An arginine on a surface loop is the landmark of this site on the bulb-type lectin domain of At1g11410, a G-type lectin S-receptor-like serine/threonine-protein kinase from Arabidopsis thaliana. The binder is an antibody Fv.

Target sequence: DNTILRSQSLKDGDVIYSEGKRFAFGFFSLGNSKLRYVGIWYAQVSEQTIVWVANRDHPINDTSGLIKFSTRGNLCVYASGNGTEPIWSTDVIDMIQEPALVAKLSDLGNLVLLDPVTGKSFWESF

Starting Fv: VH: EVQLVQSGAEVKKPGESLKISCKGSGYTFTNYHIGWVRQMPGKGLEWMGYISPKNGNTRYSEKFKVQVTISADKSISTAYLQWSSLKASDTAMYYCARLNKKNEEFEYFDVWGQGTLVTVSS VL: DIVMTQTPLSLSVTPGQPASISCRSSQSLLYGGRFQHLHWYLQKPGQSPQLLIYEASKRASGVPDRFSGSGSGTDFTLKISRVEAEDVGVYYCMQDLQAPLTFGQGTKVEIK

The predicted pose of the binder on its target:
Amino acid sequence: DNTILRSQSLKDGDVIYSEGKRFAFGFFSLGNSKLRYVGIWYAQVSEQTIVWVANRDHPINDTSGLIKFSTRGNLCVYASGNGTEPIWSTDVIDMIQEPALVAKLSDLGNLVLLDPVTGKSFWESF
Amino acid sequence: EVQLVQSGAEVKKPGESLKISCKGSGYTFTNYHIGWVRQMPGKGLEWMGYISPKNGNTRYSEKFKVQVTISADKSISTAYLQWSSLKASDTAMYYCARLNKKNEEFEYFDVWGQGTLVTVSS
Amino acid sequence: DIVMTQTPLSLSVTPGQPASISCRSSQSLLYGGRFQHLHWYLQKPGQSPQLLIYEASKRASGVPDRFSGSGSGTDFTLKISRVEAEDVGVYYCMQDLQAPLTFGQGTKVEIK
């Protein structure tokens, strides 16, 4: 599945794949580190190859992280399920959005936040 | 002290234009959205819309979208509500209010102005 | 639009007695299993509205602890444990789950 719906969330261990399964999106650690990052990597190679990282400056030090849409409509990363303030946000929507947006992972390794009805892109990882 | 101070009461005739103001002080004006709320005589509260003073983005209630313009001048920490042609049915109290500190989840009003009474009559 | 319905619309209370106001929404105001998009305001006579309760149950700064909010989803309650003369006015619930932001019709609280 290459799409995150507004009603969905991803826990540490959940992975979204592009349609051709060339890219993956989710939580990972670099090398032997316990620190957790959210980002995009090549899914069909054995060597860890990261193409984009969301929470570069704010790694999570356990597996309690959560990826979900905020009420406002940004895709957000939360370090704990109890906090209201994300450690990372797409930060492109500053008003309440009526249409549900989706996040799609393309076979070009791009994560895109878009309106599924109109196709309008609000944010891209690249 | 955080305050929103609105311009004074207005008495107007149908067809006239009007721009009322809401000046914020005691906080960083561009960090908070400003909303406008109408209260018709003897009636409840109606959300009209809000503006981000930082970038000028607005969201309107569909009911008010063509009737009013919401704007802001961040250089003087002031938001505005404007009519191009008033109707008698626009007679009401108009409040500006600051939305809570910007976050990803909530848009409630934490500080209110004193209100501007607009009376539109022949 | 999310419709907010308050009951009662008017309430006459003897000082020192409790009061309870109900707010019902036309759809759930719970987002993500934990964010309650329901807030309460008080408009005292001749004054602007003021924030009383946010996120269903959290008291705004300076609000006495005789005010409490509860509820989840579609059903919410504001309680005043002992009504005082300064509590008179019109109480409004409001949702901020989606635009347009909508208020209940108000509950007028008077001293008997």

All structures and binding effects here are predictions, and experiments might show otherwise. Numbering is sequential along each chain, and residues without a heavy-chain or light-chain label belong to the target.

Initially, heavy-chain Glu107 forms a salt bridge with that arginine, Arg72, while heavy-chain Glu104 and Glu105 hydrogen-bond to Ser70 and Thr71, respectively. Light-chain Tyr31 and His37 also touch Thr71, and heavy-chain His33 and Tyr50 rest against Met95. Each variant is compared with the reference, the best design so far.

## Variant 1

Heavy-chain F106Y with light-chain A99S probably leaves the Fv binding less tightly. Both positions only graze the target, before and after. Nearby, heavy-chain Asn103 and Glu104 lose backbone hydrogen bonds to Arg72 and Ser70, while heavy-chain Lys101 gains one to Arg72, so the cost may be indirect.

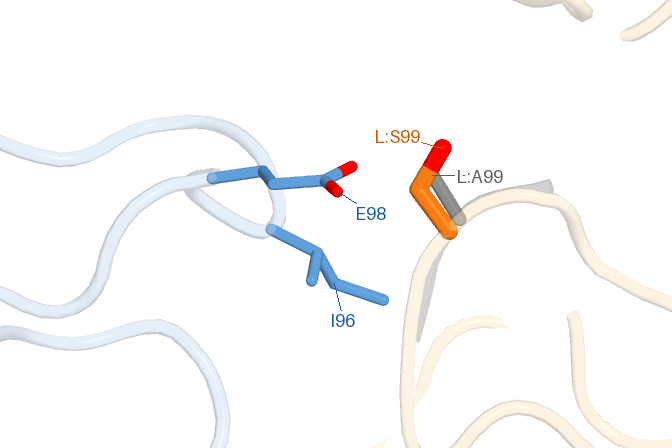
Light-chain A99S is shown with the old side chain gray, the new one orange, and target Ile96 and Glu98 blue. Dashes in these pictures mark polar contacts in a single prediction; the text counts only contacts that most of the models share.

## Variant 2

With heavy-chain E104P and light-chain Y31E, predicted affinity falls far below the reference. The original glutamate hydrogen-bonds to Ser70, Asn74 and Ser89, and the tyrosine lies against Ser70 and Thr71. No reliable bound arrangement emerges for the variant. Proline's missing amide hydrogen and the lost aromatic ring are both plausible causes.

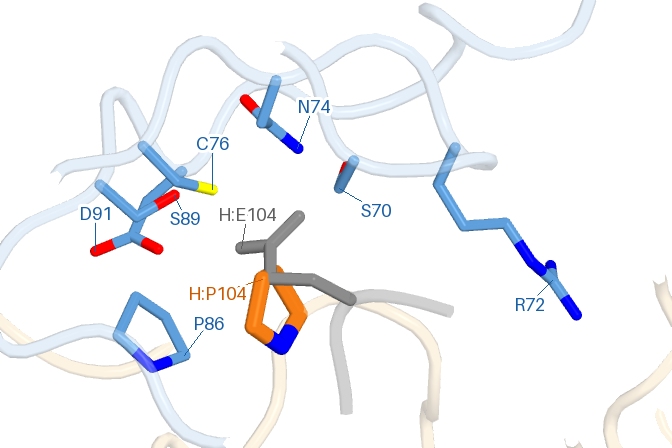
Heavy-chain E104P is shown with target Ser70, Arg72 and Asn74.

## Variant 3

Heavy-chain S52W and R59H with light-chain Q98N and A99V are a probable wash. Tryptophan gains packing against Asp94, and valine against Ile96 and Gln97, while asparagine stays peripheral. Histidine touches Met95 but gives up arginine's hydrogen bond to the Ile96 backbone. Gains and losses may cancel, and the reference stands.

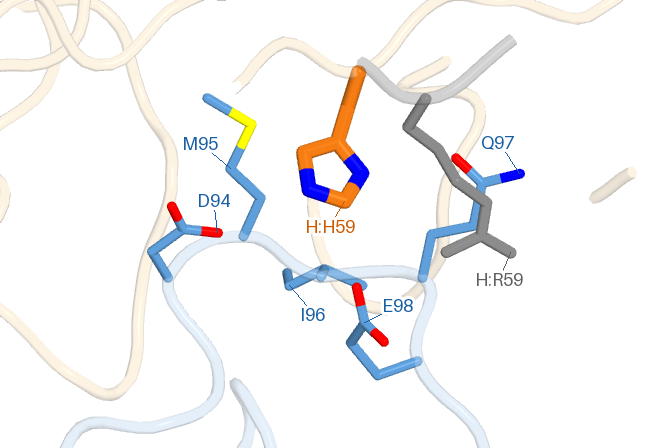
Heavy-chain R59H is shown with target Met95 and Ile96.

## Variant 4

Heavy-chain E104D and F106G with light-chain R34I and A99V are expected to leave the Fv less able to bind. The shorter aspartate pairs with Arg72 but no longer reaches Cys76, Pro86 or Ser89. Isoleucine lacks arginine's hydrogen bonds to the Gly81 and Gly83 backbone. Glycine's backbone bond to Arg72 and valine's contact with Ile96 apparently cannot compensate.

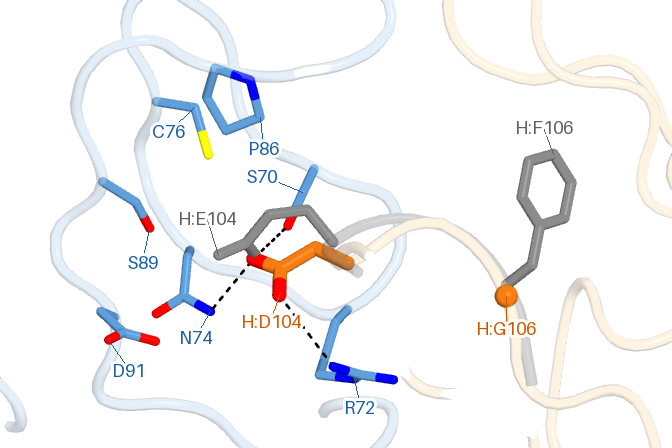
Heavy-chain E104D and F106G appear with target Arg72, Pro86 and Ser89.

## Variant 5

Heavy-chain E104A, E105D and E107F with light-chain Y31Q probably loosen binding. Alanine removes the side-chain hydrogen bonds to Ser70, Asn74 and Ser89, and phenylalanine replaces the Arg72 salt bridge with packing. Aspartate and glutamine both bond to Thr71, but the Fv docks differently, which obscures individual effects.

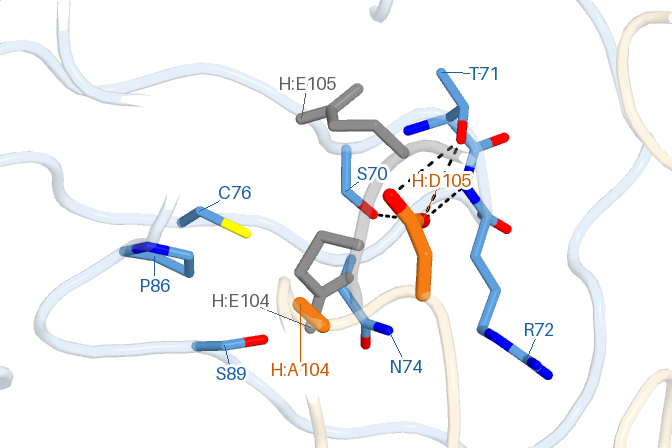
Heavy-chain E104A and E105D appear with target Ser70, Thr71 and Arg72.

## Variant 6

With light-chain R34L and A99L, predicted affinity improves slightly. Light-chain Leu34 keeps the contact with Asn82 without arginine's hydrogen bonds, and light-chain Leu99 packs against Ile96, which alanine hardly reaches. The added hydrophobic contact may outweigh the lost bonds. Both mutations enter the reference.

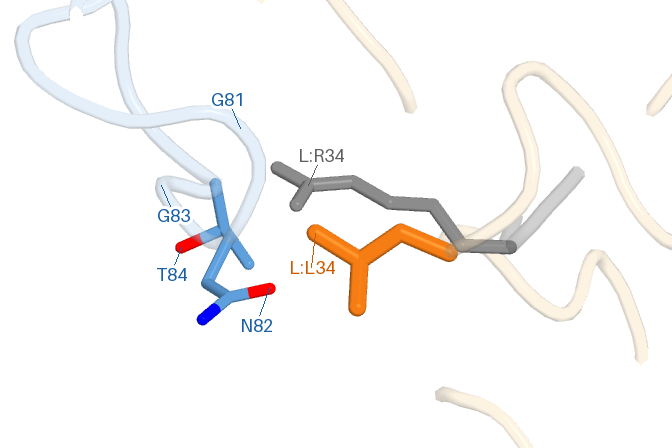
Light-chain R34L is shown with target Gly81, Asn82 and Gly83.

## Variant 7

Heavy-chain H33F, K101L and E104Y with light-chain L99S bring a probable large impairment. Phenylalanine keeps histidine's packing but cannot hydrogen-bond to the Asp94 backbone. Leucine loses a backbone bond to Arg72, and serine scarcely reaches Ile96. Tyrosine exchanges glutamate's side-chain hydrogen bonds for bonding to Asp91. Any of these losses could contribute.

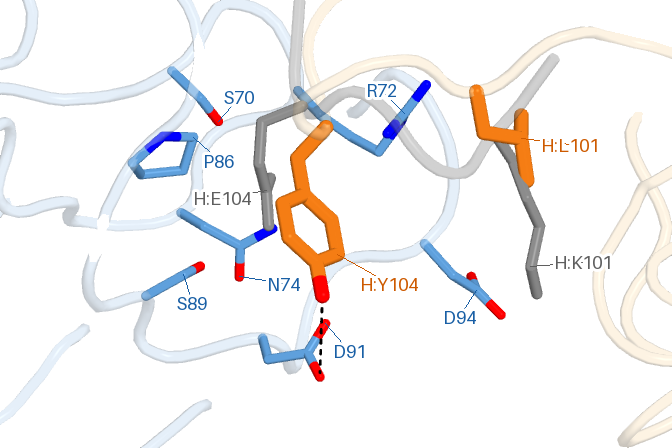
Heavy-chain E104Y and K101L appear with target Arg72, Ser89 and Asp91.

## Variant 8

Heavy-chain N100L, E104Y and F106Y are predicted to leave the Fv about as able to bind. Heavy-chain Tyr104 lies against Pro86 and Ser89 and hydrogen-bonds to Asp91, while the heavy-chain Tyr106 backbone engages Arg72. Leucine makes no lasting contact. Relief of repulsion with Asp91 may offset glutamate's lost bonds. The reference is unchanged.

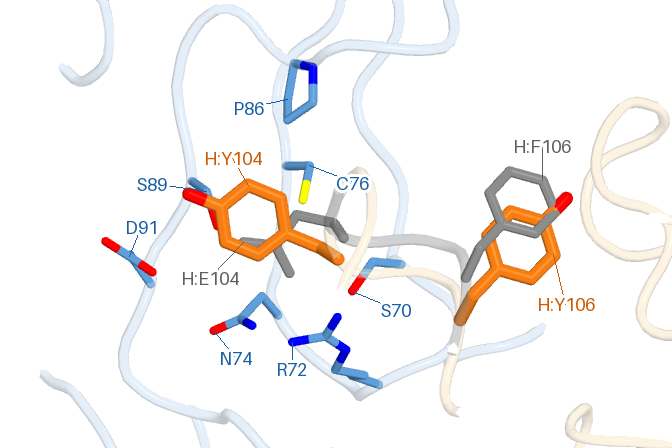
Heavy-chain E104Y and F106Y appear with target Arg72, Pro86 and Asp91.

## Variant 9

Heavy-chain K101G, E104D and E107Y with light-chain H37Y probably make binding much weaker. Aspartate keeps most of glutamate's contacts, but Arg72 loses its salt bridge and bonds to the binder's backbone, and Thr71 loses its histidine partner. Both tyrosines settle against Arg72 as the Fv shifts, suggesting that packing substitutes poorly for these polar contacts.

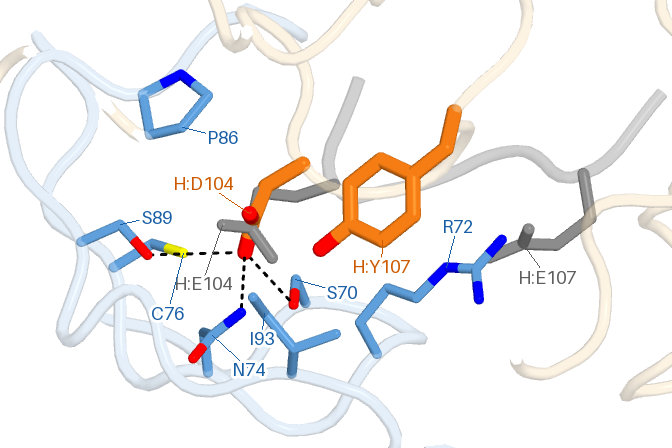
Heavy-chain E104D and E107Y appear with target Ser70, Arg72 and Asn74.

## Variant 10

With heavy-chain E105D and E107F, computed affinity diminishes. Aspartate preserves the reference's salt bridge with Lys68 and hydrogen bonds to Thr71 and Tyr78. Phenylalanine touches Thr71, Arg72 and Ile96 but cannot form a salt bridge. That loss at Arg72 is the likelier cause, though neither mutation is tested alone.

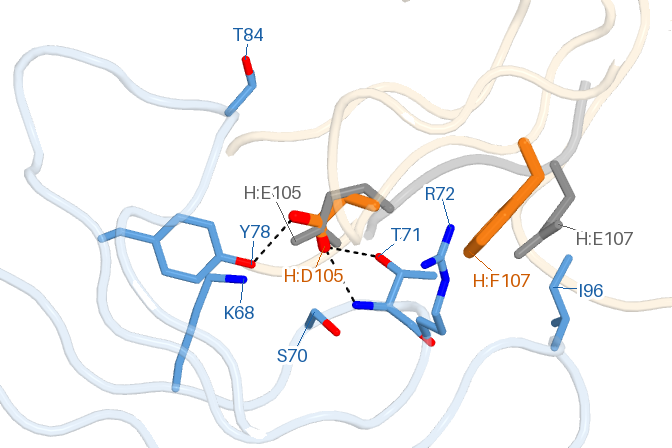
Heavy-chain E105D and E107F appear with target Lys68, Thr71 and Arg72.

## Variant 11

Heavy-chain E104D and E107F with light-chain Y31Q and H37F amount to a probable severe impairment. Aspartate retains the side-chain hydrogen bonds, but the Arg72 salt bridge disappears. Light-chain Gln31 loses tyrosine's bonds to Arg6 and Phe69, and light-chain Phe37 cannot hydrogen-bond to Thr71. The Fv shifts, perhaps because neighbouring anchors go together.

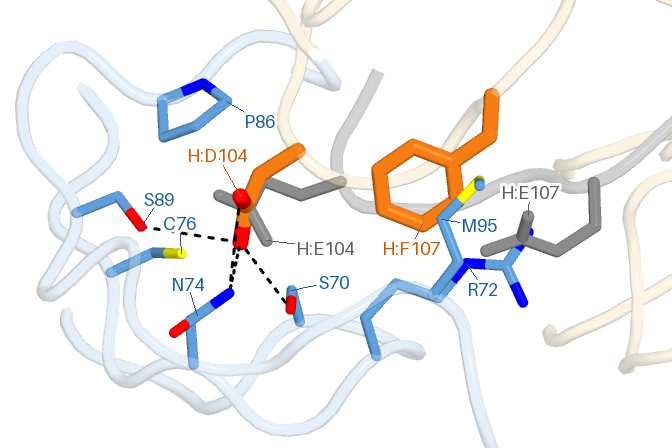
Heavy-chain E104D and E107F appear with target Ser70, Arg72 and Met95.

## Variant 12

Heavy-chain N100L and K101E with light-chain L34I and L99S are expected to leave the Fv better able to bind. Both new heavy-chain residues engage Arg72 through their backbones, a new contact for the leucine position. Isoleucine holds Asn82, while serine gives up packing against Ile96. A more negative loop may suit Arg72, despite placing glutamate near Asp94. All four mutations carry forward.

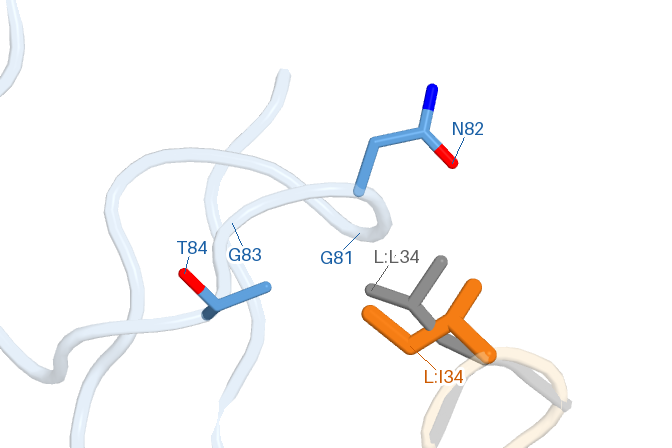
Light-chain L34I is shown with target Asn82 and Thr84.

## Variant 13

Heavy-chain I51V, R59S, E101N and E105Y probably leave the Fv binding far less tightly. Tyrosine keeps a hydrogen bond to Tyr78 but loses glutamate's bonds to Thr71 and salt bridge with Lys68. Serine gives up packing against Met95. These losses seem the likeliest causes, since valine remains peripheral and asparagine retains the backbone bond to Arg72.

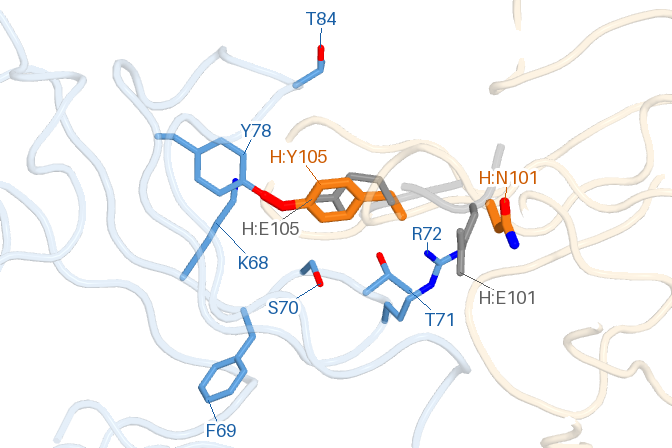
Heavy-chain E105Y and E101N appear with target Lys68, Thr71, Arg72 and Tyr78.

## Variant 14

With heavy-chain E104Y and F106Y and light-chain Q98K, predicted affinity improves, and all three join the reference. Heavy-chain Tyr104 keeps the backbone bonds to Ser70 and Arg72, covers Pro86 and Ser89, and removes a negative charge beside Asp91. Heavy-chain Tyr106 adds a backbone bond to Arg72. Lysine only brushes Glu98, though attraction at a distance may help. The same tyrosines appear without net gain in variant 8, so the lysine or the changed background presumably matters.

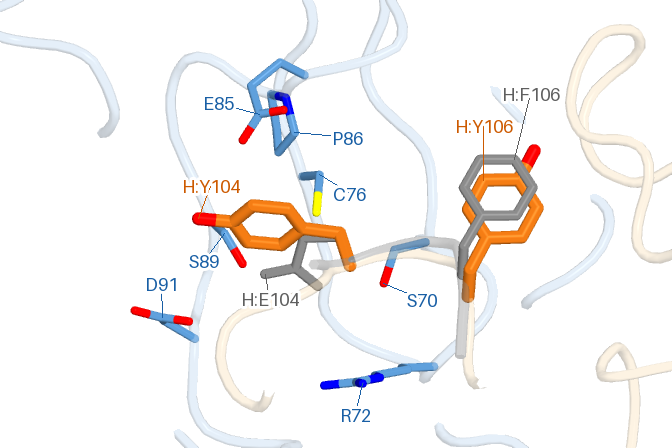
Heavy-chain E104Y and F106Y appear with target Arg72, Pro86 and Ser89.

## Variant 15

Heavy-chain H33K and Y50I with light-chain Y31H and I34A bring a probable large impairment. Lysine keeps the Asp94 backbone bond but puts positive charge near Arg72, which loses bonds to heavy-chain Leu100 and Glu101. Isoleucine still touches Met95. Light-chain His31 retains only the Thr71 contact, and alanine no longer reaches Asn82. Repulsion and lost contacts may both contribute.

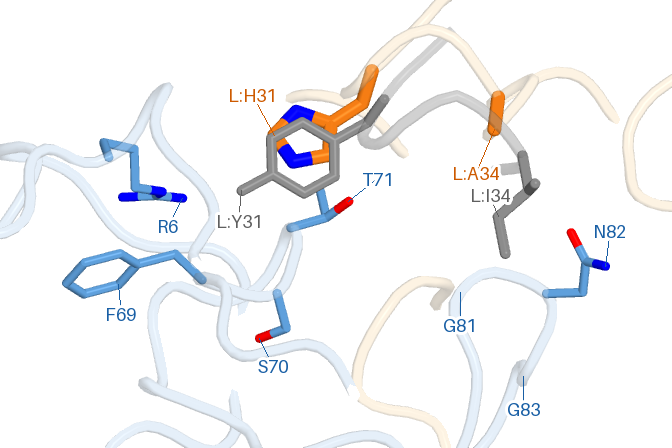
Light-chain Y31H and I34A appear with target Arg6, Thr71 and Asn82.

## The resulting design

Variant 14 is the best overall, with a confidently modelled interface and far better predicted binding than the start. It carries heavy-chain N100L, K101E, E104Y and F106Y, and light-chain R34I, Q98K and A99S.

Final Fv: VH: EVQLVQSGAEVKKPGESLKISCKGSGYTFTNYHIGWVRQMPGKGLEWMGYISPKNGNTRYSEKFKVQVTISADKSISTAYLQWSSLKASDTAMYYCARLLEKNYEYEYFDVWGQGTLVTVSS VL: DIVMTQTPLSLSVTPGQPASISCRSSQSLLYGGIFQHLHWYLQKPGQSPQLLIYEASKRASGVPDRFSGSGSGTDFTLKISRVEAEDVGVYYCMQDLKSPLTFGQGTKVEIK

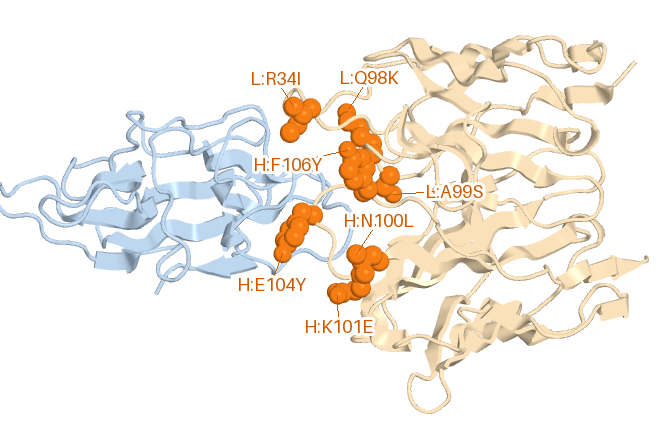
The final complex shows the target pale blue, the binder pale orange, and side chains that differ from the start as orange spheres.

Because mutations always come in groups, preferences at single positions are inferences. The predictions favor a heavy-chain CDR3 that surrounds Arg72 with backbone hydrogen bonds, with heavy-chain Glu107 supplying the opposite charge and heavy-chain Glu105 bonding to Thr71 and Tyr78. Heavy-chain position 104 accepts glutamate or, in a suitable background, tyrosine against Pro86 and Ser89.

On the flanks, they favor rings that can both pack and hydrogen-bond: light-chain Tyr31 and His37 around Thr71, and heavy-chain His33 and Tyr50 around Asp94 and Met95. Leucine or isoleucine suffices at light-chain position 34. They disfavor combinations that replace those rings, put an aromatic residue at heavy-chain 105 or 107, shorten heavy-chain 104, or bring lysine close to Arg72 at heavy-chain 33.